Target, a peptidylprolyl isomerase from Agaricomycetes incertae sedis: MGVTIESLANGDGKTFPRKGDTVTIHYVGTLLDGKKFDSSRDRNDPFKTVIGVGKVIKGWDEGVPQLSLGQKAILTATPDYAYGSRGFPPVIPPNSTLKFEVELLKIE

Starting design, a 69-residue minibinder: EEEEQREFLEQMKELLEDLDTDDERAYRQYMSLMMRQPGSVREYFEEHEEEYEKLVRALKRVQRRRRRR

This is the structural model for those sequences.
């Protein structure tokens, strides 16, 4: 699987994002060695996006719909579900597996 | 599609202007473009090597500053 999910805190277990929904997410993104590359929490600025439609990496498009409202989880995305063999230097090295600690704050 | 290309170039211009004046904002703008339009970002910097080198220096400066916390 290109993305795996480790739950850290339960959501409501009932409300899941559907394709085309707008989700609001706090996230901390790290490389496998633990180096943080981005954090919405550090900015106090949750990220909004339309889910399931290719506006974010595939690891989010497939992983986030599996979370219920309020859930915290670690998504681990393989390179092909993230930024691939090219990465995005200097921030994301080539062939990077990425971890995202996400909290699903809102579904609209 | 032509509107998306125009918006991308405007956002890129803002990013490049911020590299010297507000590198924390430039980092966030880069992450935003990278998340939404990765192909366009790659194409742009393949053709603008001097700007890419400037970007890399700025982003590494931000990364070093954040590690000290």
């Amino acid at each position: 699987m290109g993305v795996t999910i480790e739950s850290l805190a339960n959501g409501d277990g009932k409300t899941f994002p559907r394709k085309g929904d707008t989700v609001t997410i706090h996230y901390v993104g790290t490389l496998l060695d633990g180096k943080k590359f981005d954090s919405s929490r550090d900015r106090n600025d949750p990220f909004k996006t339309v889910i399931g439609v290719g506006k974010v990496i595939k690891g989010w498009d497939e992983g986030v719909p599996q979370l219920s409202l309020g859930q915290k989880a670690i998504l681990t995305a393989t390179p092909d579900y993230a930024y691939g063999s090219r990465g995005f230097p200097p921030v994301i090295p080539p062939n990077s597996t990425l971890k995202f600690e996400v909290e699903l704050l809102k579904i609209e | 599609e032509e509107e998306e290309q125009r918006e991308f170039l405007e956002q890129m211009k803002e990013l490049l202007e911020d590299l010297d004046t507000d590198d924390e904002r430039a980092y966030r703008q880069y992450m935003s473009l990278m998340m939404r339009q990765p192909g366009s970002v790659r194409e742009y910097f393949e053709e603008h090597e001097e700007e890419y080198e400037k970007l890399v220096r700025a982003l590494k400066r931000v990364q070093r500053r954040r590690r000290r916390r």

The site combines the target's aromatic F37, F47 and Y83 with a loop running from R86 through F88, P89 and P90 to I92. The binder meets it with helices 2, 3 and 4. All structures and binding effects here come from computer prediction, not experiment. In each round, the binder mutations are made on the incumbent, the best design so far, and judged against it.

If we introduce E46S and L59R, should we expect the binder to improve? No, expect a steep decline. In helix 3, E46 forms a salt bridge with target R86; in helix 4, L59 rests on target P90. The variant cannot be placed reliably. Losing the ion pair or charging a nonpolar contact could each be responsible.

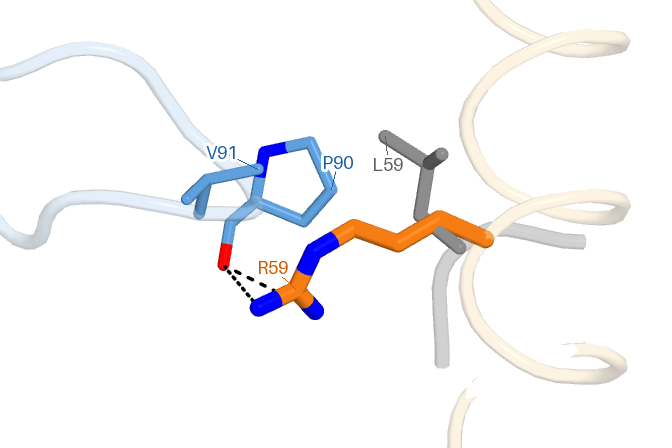
L59R near target P90 and V91, with the old side chain gray, the new one orange and target residues blue. Throughout, dashed lines are the polar contacts of just the one model drawn; only those that persist from model to model count as bonds in the text.

How do L59I and R66H affect complex formation? They are predicted to leave it about the same. Isoleucine, similarly nonpolar, keeps the contact with target P90, though binder K60 loses its own. Neither residue at 66 engages the target consistently. The starting design stays.

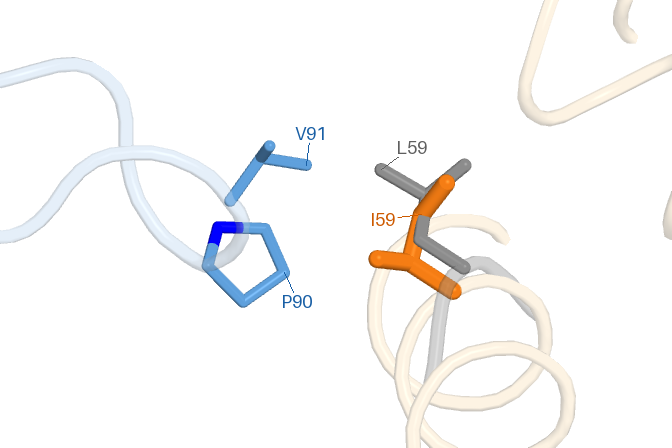
L59I beside target P90 and V91.

On a budget limited to improvements, does M31F with V41I qualify? It doesn't; predicted binding goes down. M31 in helix 2 lies against target F37, D38 and V91, and V41 in helix 3 against target F88. Both replacements are bulkier and may crowd these contacts, but no dependable pose emerges to show it.

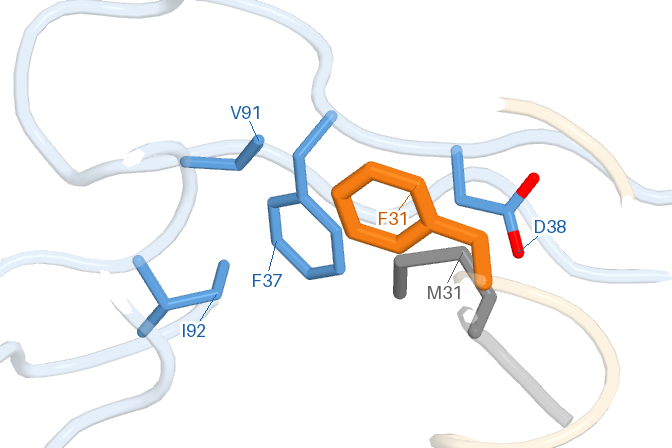
M31F among target F37, D38, V91 and I92.

Is the binder improved by R42K and L59D? It appears not; modelled binding worsens, and the pose becomes uncertain. R42 in helix 3 lies along target R86 and F88 and hydrogen-bonds to the backbone of target Y83 and G87. Lysine offers fewer bonding directions, while aspartate brings charge to the P90 contact. Either could matter.

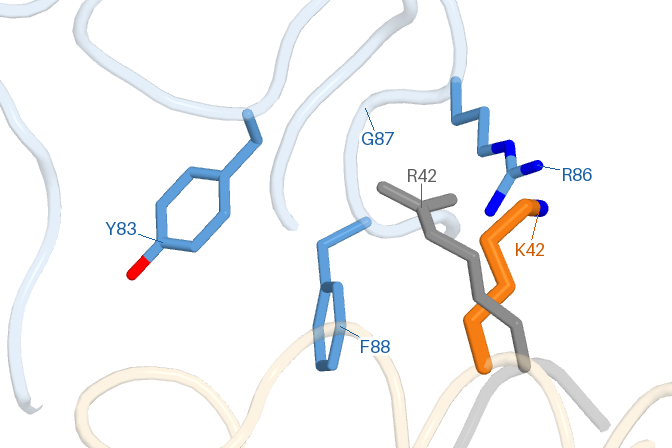
R42K near target Y83, R86, G87 and F88.

Is Y27N with R28V affinity-enhancing, affinity-reducing or neutral? Strongly affinity-reducing, by prediction. In helix 2, binder Y27 hydrogen-bonds to the target's F37 backbone and touches V91, while R28 leans on target R43. The shorter replacements may not reach these partners, and the model finds no convincing fit.

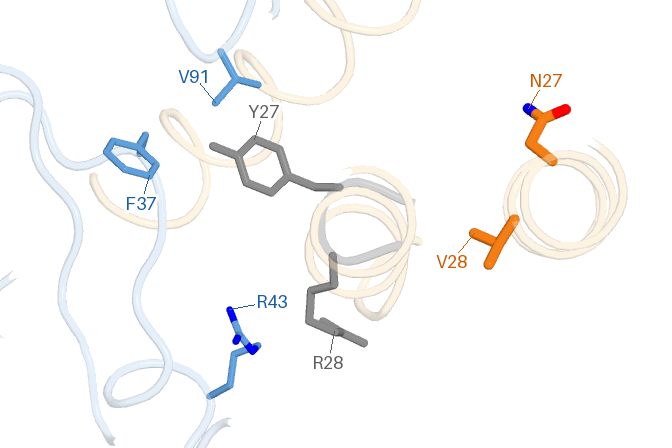
Y27N and R28V, laid onto the earlier pose, near target F37, R43 and V91.

Would a variant with Y27N, R36M and Y52F bind better or worse than the incumbent? Much worse in the model, with no trustworthy pose. Besides shortening residue 27, it removes the helix 4 hydroxyl that presumably makes Y52's hydrogen bond to the target's P89 backbone. R36 in helix 2 only grazes target K55. Y27N recurs, making it a suspect, but it is never tested alone.

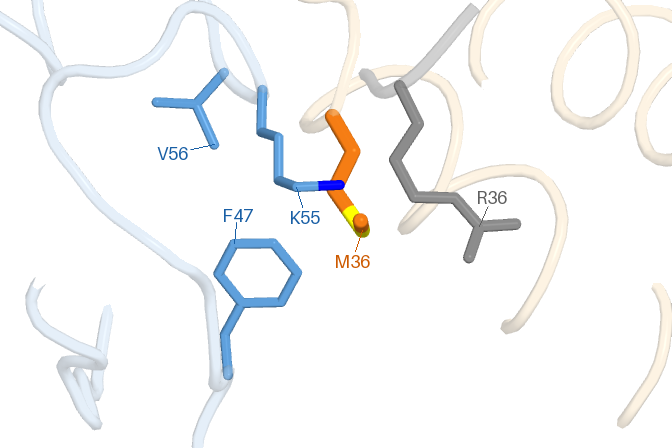
R36M near target F47, K55 and V56.

Should we expect M35E and R66S to help? No, expect a large decline. M35 in helix 2 sits against target F47, whereas R66 has no persistent partner. The variant's placement is unresolved, but a carboxylate on an aromatic surface, costly to strip of water, is the likelier culprit.

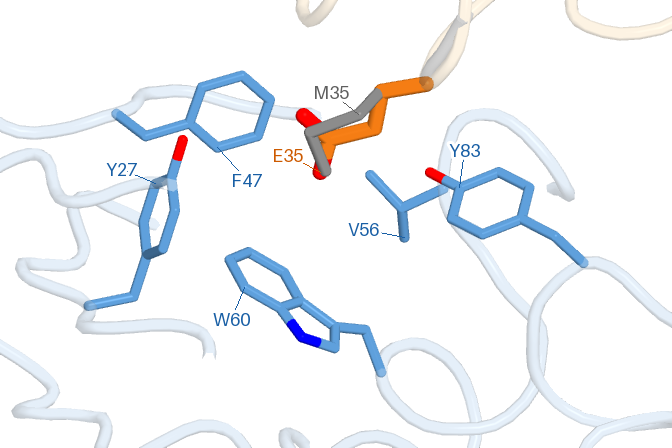
M35E, laid onto the earlier pose, near target Y27, F47, W60 and Y83.

What do M34I and E46D do to complex formation? They are predicted to favour it. In helix 2, M34 touches target Y83, F88 and I92; isoleucine gives up I92 but adds a backbone hydrogen bond to Y83. D46 keeps the salt bridge to target R86, and binder P38 now reaches Y83. The shorter side chains may let the binder sit closer. Both are carried forward.

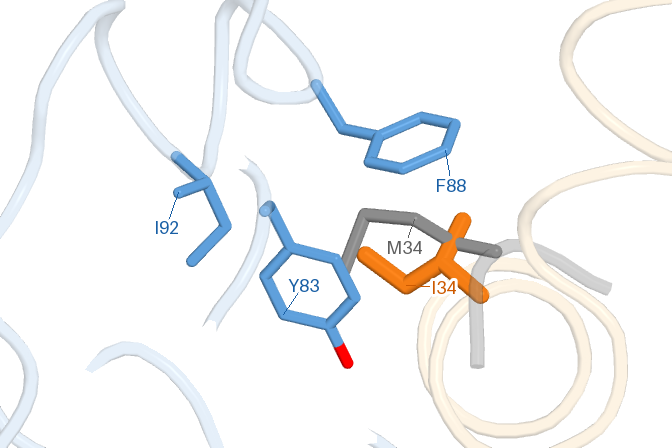
M34I beside target Y83, F88 and I92.

Does R36V with Q63R earn a place in the budget? It doesn't; computed binding falls. In the incumbent, R36 touches target F47 and hydrogen-bonds to the K48 backbone; valine keeps only F47. In helix 4, R63 retains glutamine's hydrogen bond to the target's P90 backbone but loses the packing there and sits near positive target K35. Repulsion plausibly contributes.

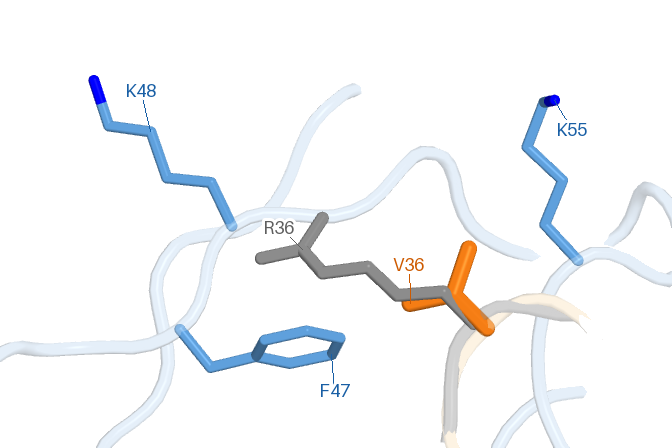
R36V near target F47, K48 and K55.

Do E4K, Y27V and M31W improve the binder? It appears not; predicted binding is far worse, with no settled pose. E4K reverses a helix 1 charge that pairs with target K55. Valine cannot offer tyrosine's side-chain hydrogen bond to the target's F37 backbone, and tryptophan may overfill the space by F37, D38 and V91. Their effects cannot be separated.

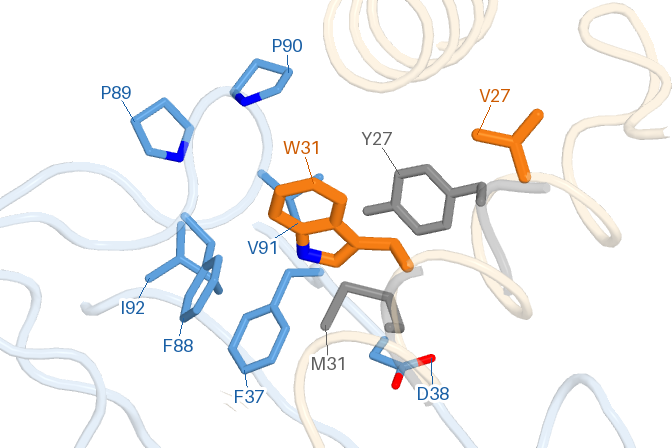
M31W and Y27V, laid onto the earlier pose, near target F37, D38 and V91.

How would you classify I34M with P38D? As affinity-reducing in the model. Methionine regains target I92 but loses the backbone hydrogen bond to Y83. In helix 3, aspartate takes over proline's contacts with target Y83 and F88, probably a poor setting for a charge. Binder Q63 also loses its packing against target P90.

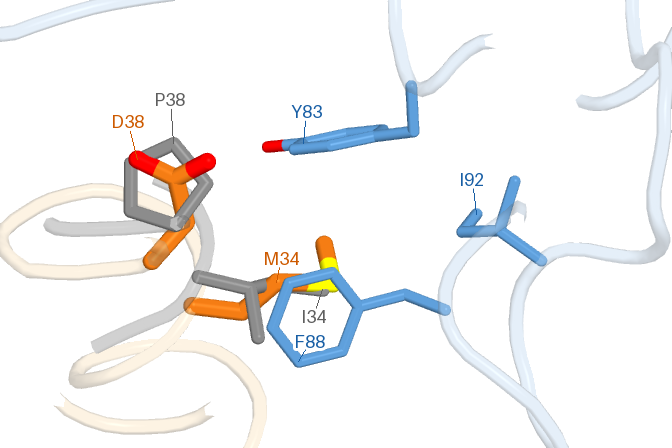
I34M and P38D beside target Y83, F88 and I92.

Before ordering E2L with R36H, should we expect better or worse binding? Better, the prediction says. Position 2 in helix 1 has no lasting target contact either way. Histidine keeps arginine's contact with target F47, though the K48 hydrogen bond is not evident here. Binder Y30 gains a hydrogen bond to the target's F88 backbone. The mutated residues' own contacts don't explain the gain. Both join the incumbent.

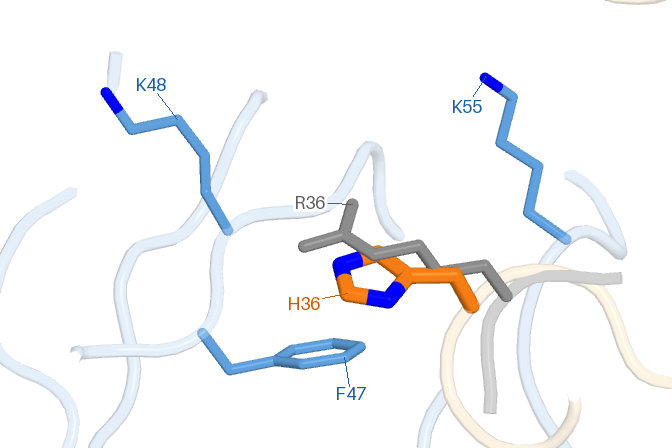
R36H near target F47, K48 and K55.

If we introduce Y27R and Q63E, should the binder improve? Yes, improvement is expected. In this incumbent, binder Y27 contacts only target V91; arginine keeps that and hydrogen-bonds to the F37 backbone. E63 trades glutamine's hydrogen bond to target P90 for a salt bridge with K35, while lying against P90 and V91. Together with Q63R, this suggests that K35 prefers an acidic neighbour. Both mutations are kept.

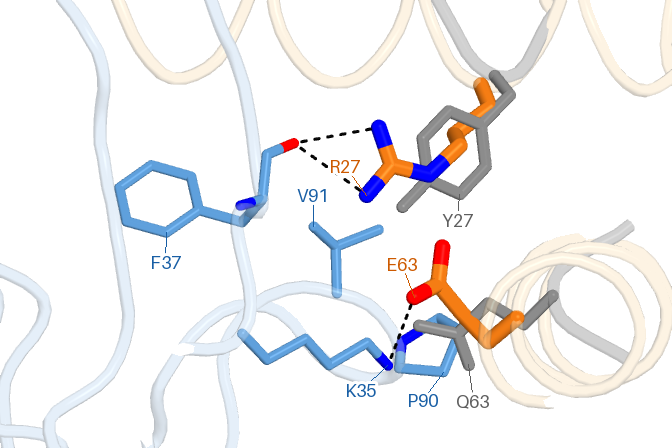
Q63E and Y27R near target K35, F37, P90 and V91.

How does complex formation respond to Y30W, M35W and E63M? It is predicted to be heavily disfavoured, and no credible pose remains. Y30 in helix 2 hydrogen-bonds to the backbone of target F88 and P89, and M35 nestles among target Y27, F47, W60 and F100. Tryptophan may be too large for either place, and methionine at 63 cannot form the K35 salt bridge.

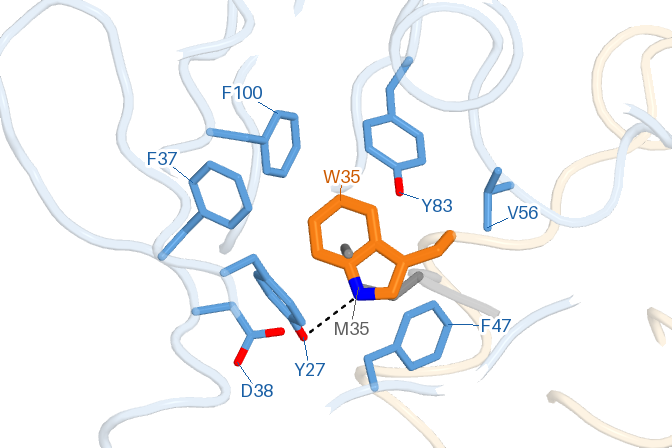
M35W among target Y27, F37, F47, Y83 and F100.

If only improvements are funded, do Q29I, M31V and R67A qualify? They do; predicted binding rises. V31 leaves target F37 but keeps D38 and V91. Position 29 makes no regular contact before or after, and alanine removes a positive charge that brushed target K35. Binder V56 gains target P89, while a hydrogen bond between H36 and the target's K48 backbone, seen in the incumbent here, disappears. Less crowding or less repulsion might explain the gain. All three are adopted.

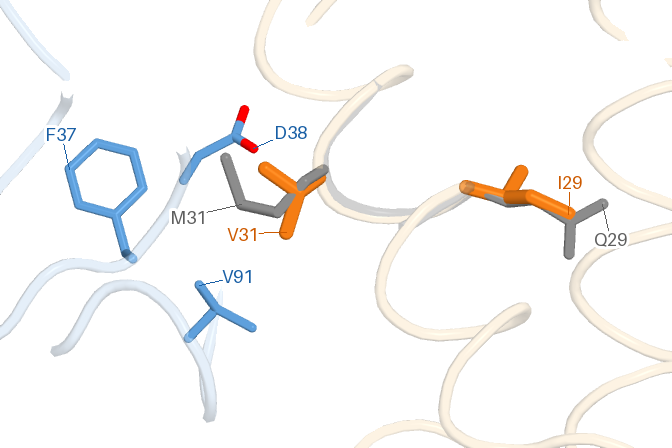
M31V beside target F37, D38 and V91.

Is the binder improved by P38V, L59E and E63D? It appears not; modelled binding drops sharply. V38 gains target I57 and a backbone hydrogen bond with K55 but leaves F88. E59 still touches target P90, now with a charge. D63, perhaps too short, loses target K35, P90 and V91, and binder V56 and K60 also let go of the loop. Helix 4 seems to lose much of its grip.

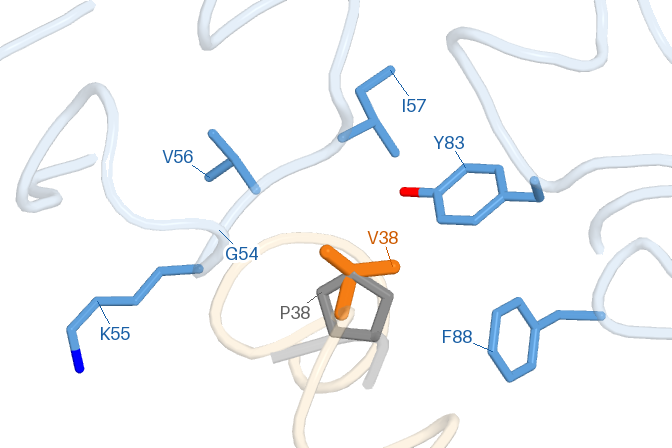
P38V near target K55, V56, I57, Y83 and F88.

Is V41L with R42A affinity-enhancing, affinity-reducing or neutral? Roughly neutral, as computed. Leucine keeps target F88, which binder F45 now also touches. Alanine still meets target R86 and F88, shedding both arginine's hydrogen bonds and its like-charge clash with R86. These changes may cancel, so R42 looks replaceable in this context. The incumbent stays.

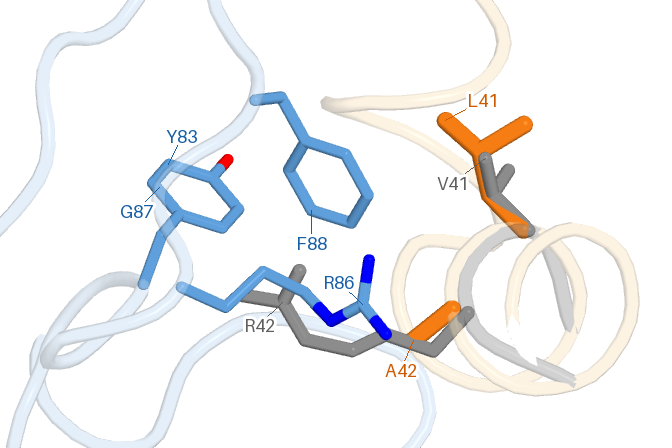
R42A and V41L near target Y83, R86, G87 and F88.

The best design, predicted to bind far better than the start and with a confidently modelled interface, carries E2L, Y27R, Q29I, M31V, M34I, R36H, E46D, Q63E and R67A: ELEEQREFLEQMKELLEDLDTDDERARRIYVSLIMHQPGSVREYFDEHEEEYEKLVRALKRVERRRARR

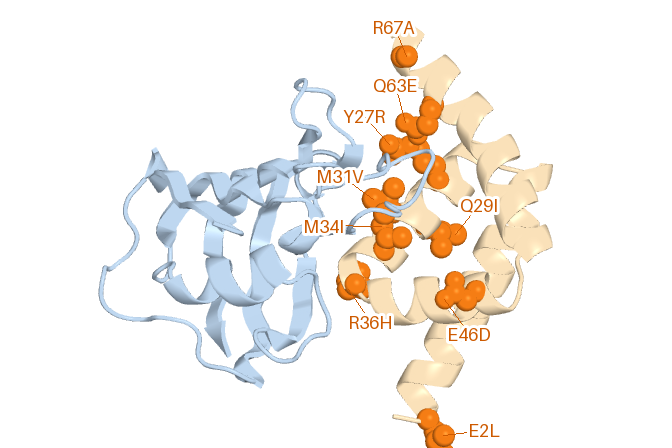
The final complex, with the target pale blue, the binder pale orange and side chains that differ from the start as orange spheres.

The predictions favour a nonpolar centre on the binder: M35 in the target's aromatic pocket, I34 and P38 against target Y83 and F88, a compact V31 by target V91, and leucine or isoleucine at 59 on target P90. Around it, they favour side chains that reach the target's backbone, R27 for F37 and Y30 for F88 and P89. Acids face the target's positive charges: binder E4 meets K55, D46 meets R86, and E63 meets K35, where glutamate's length seems useful.

The predictions disfavour variants with large aromatics at binder position 31, tryptophan at 30 and 35, short residues at 27, charges at 35, 38 or 59, or arginine at 63. Because every round combines mutations, each of these preferences remains an inference.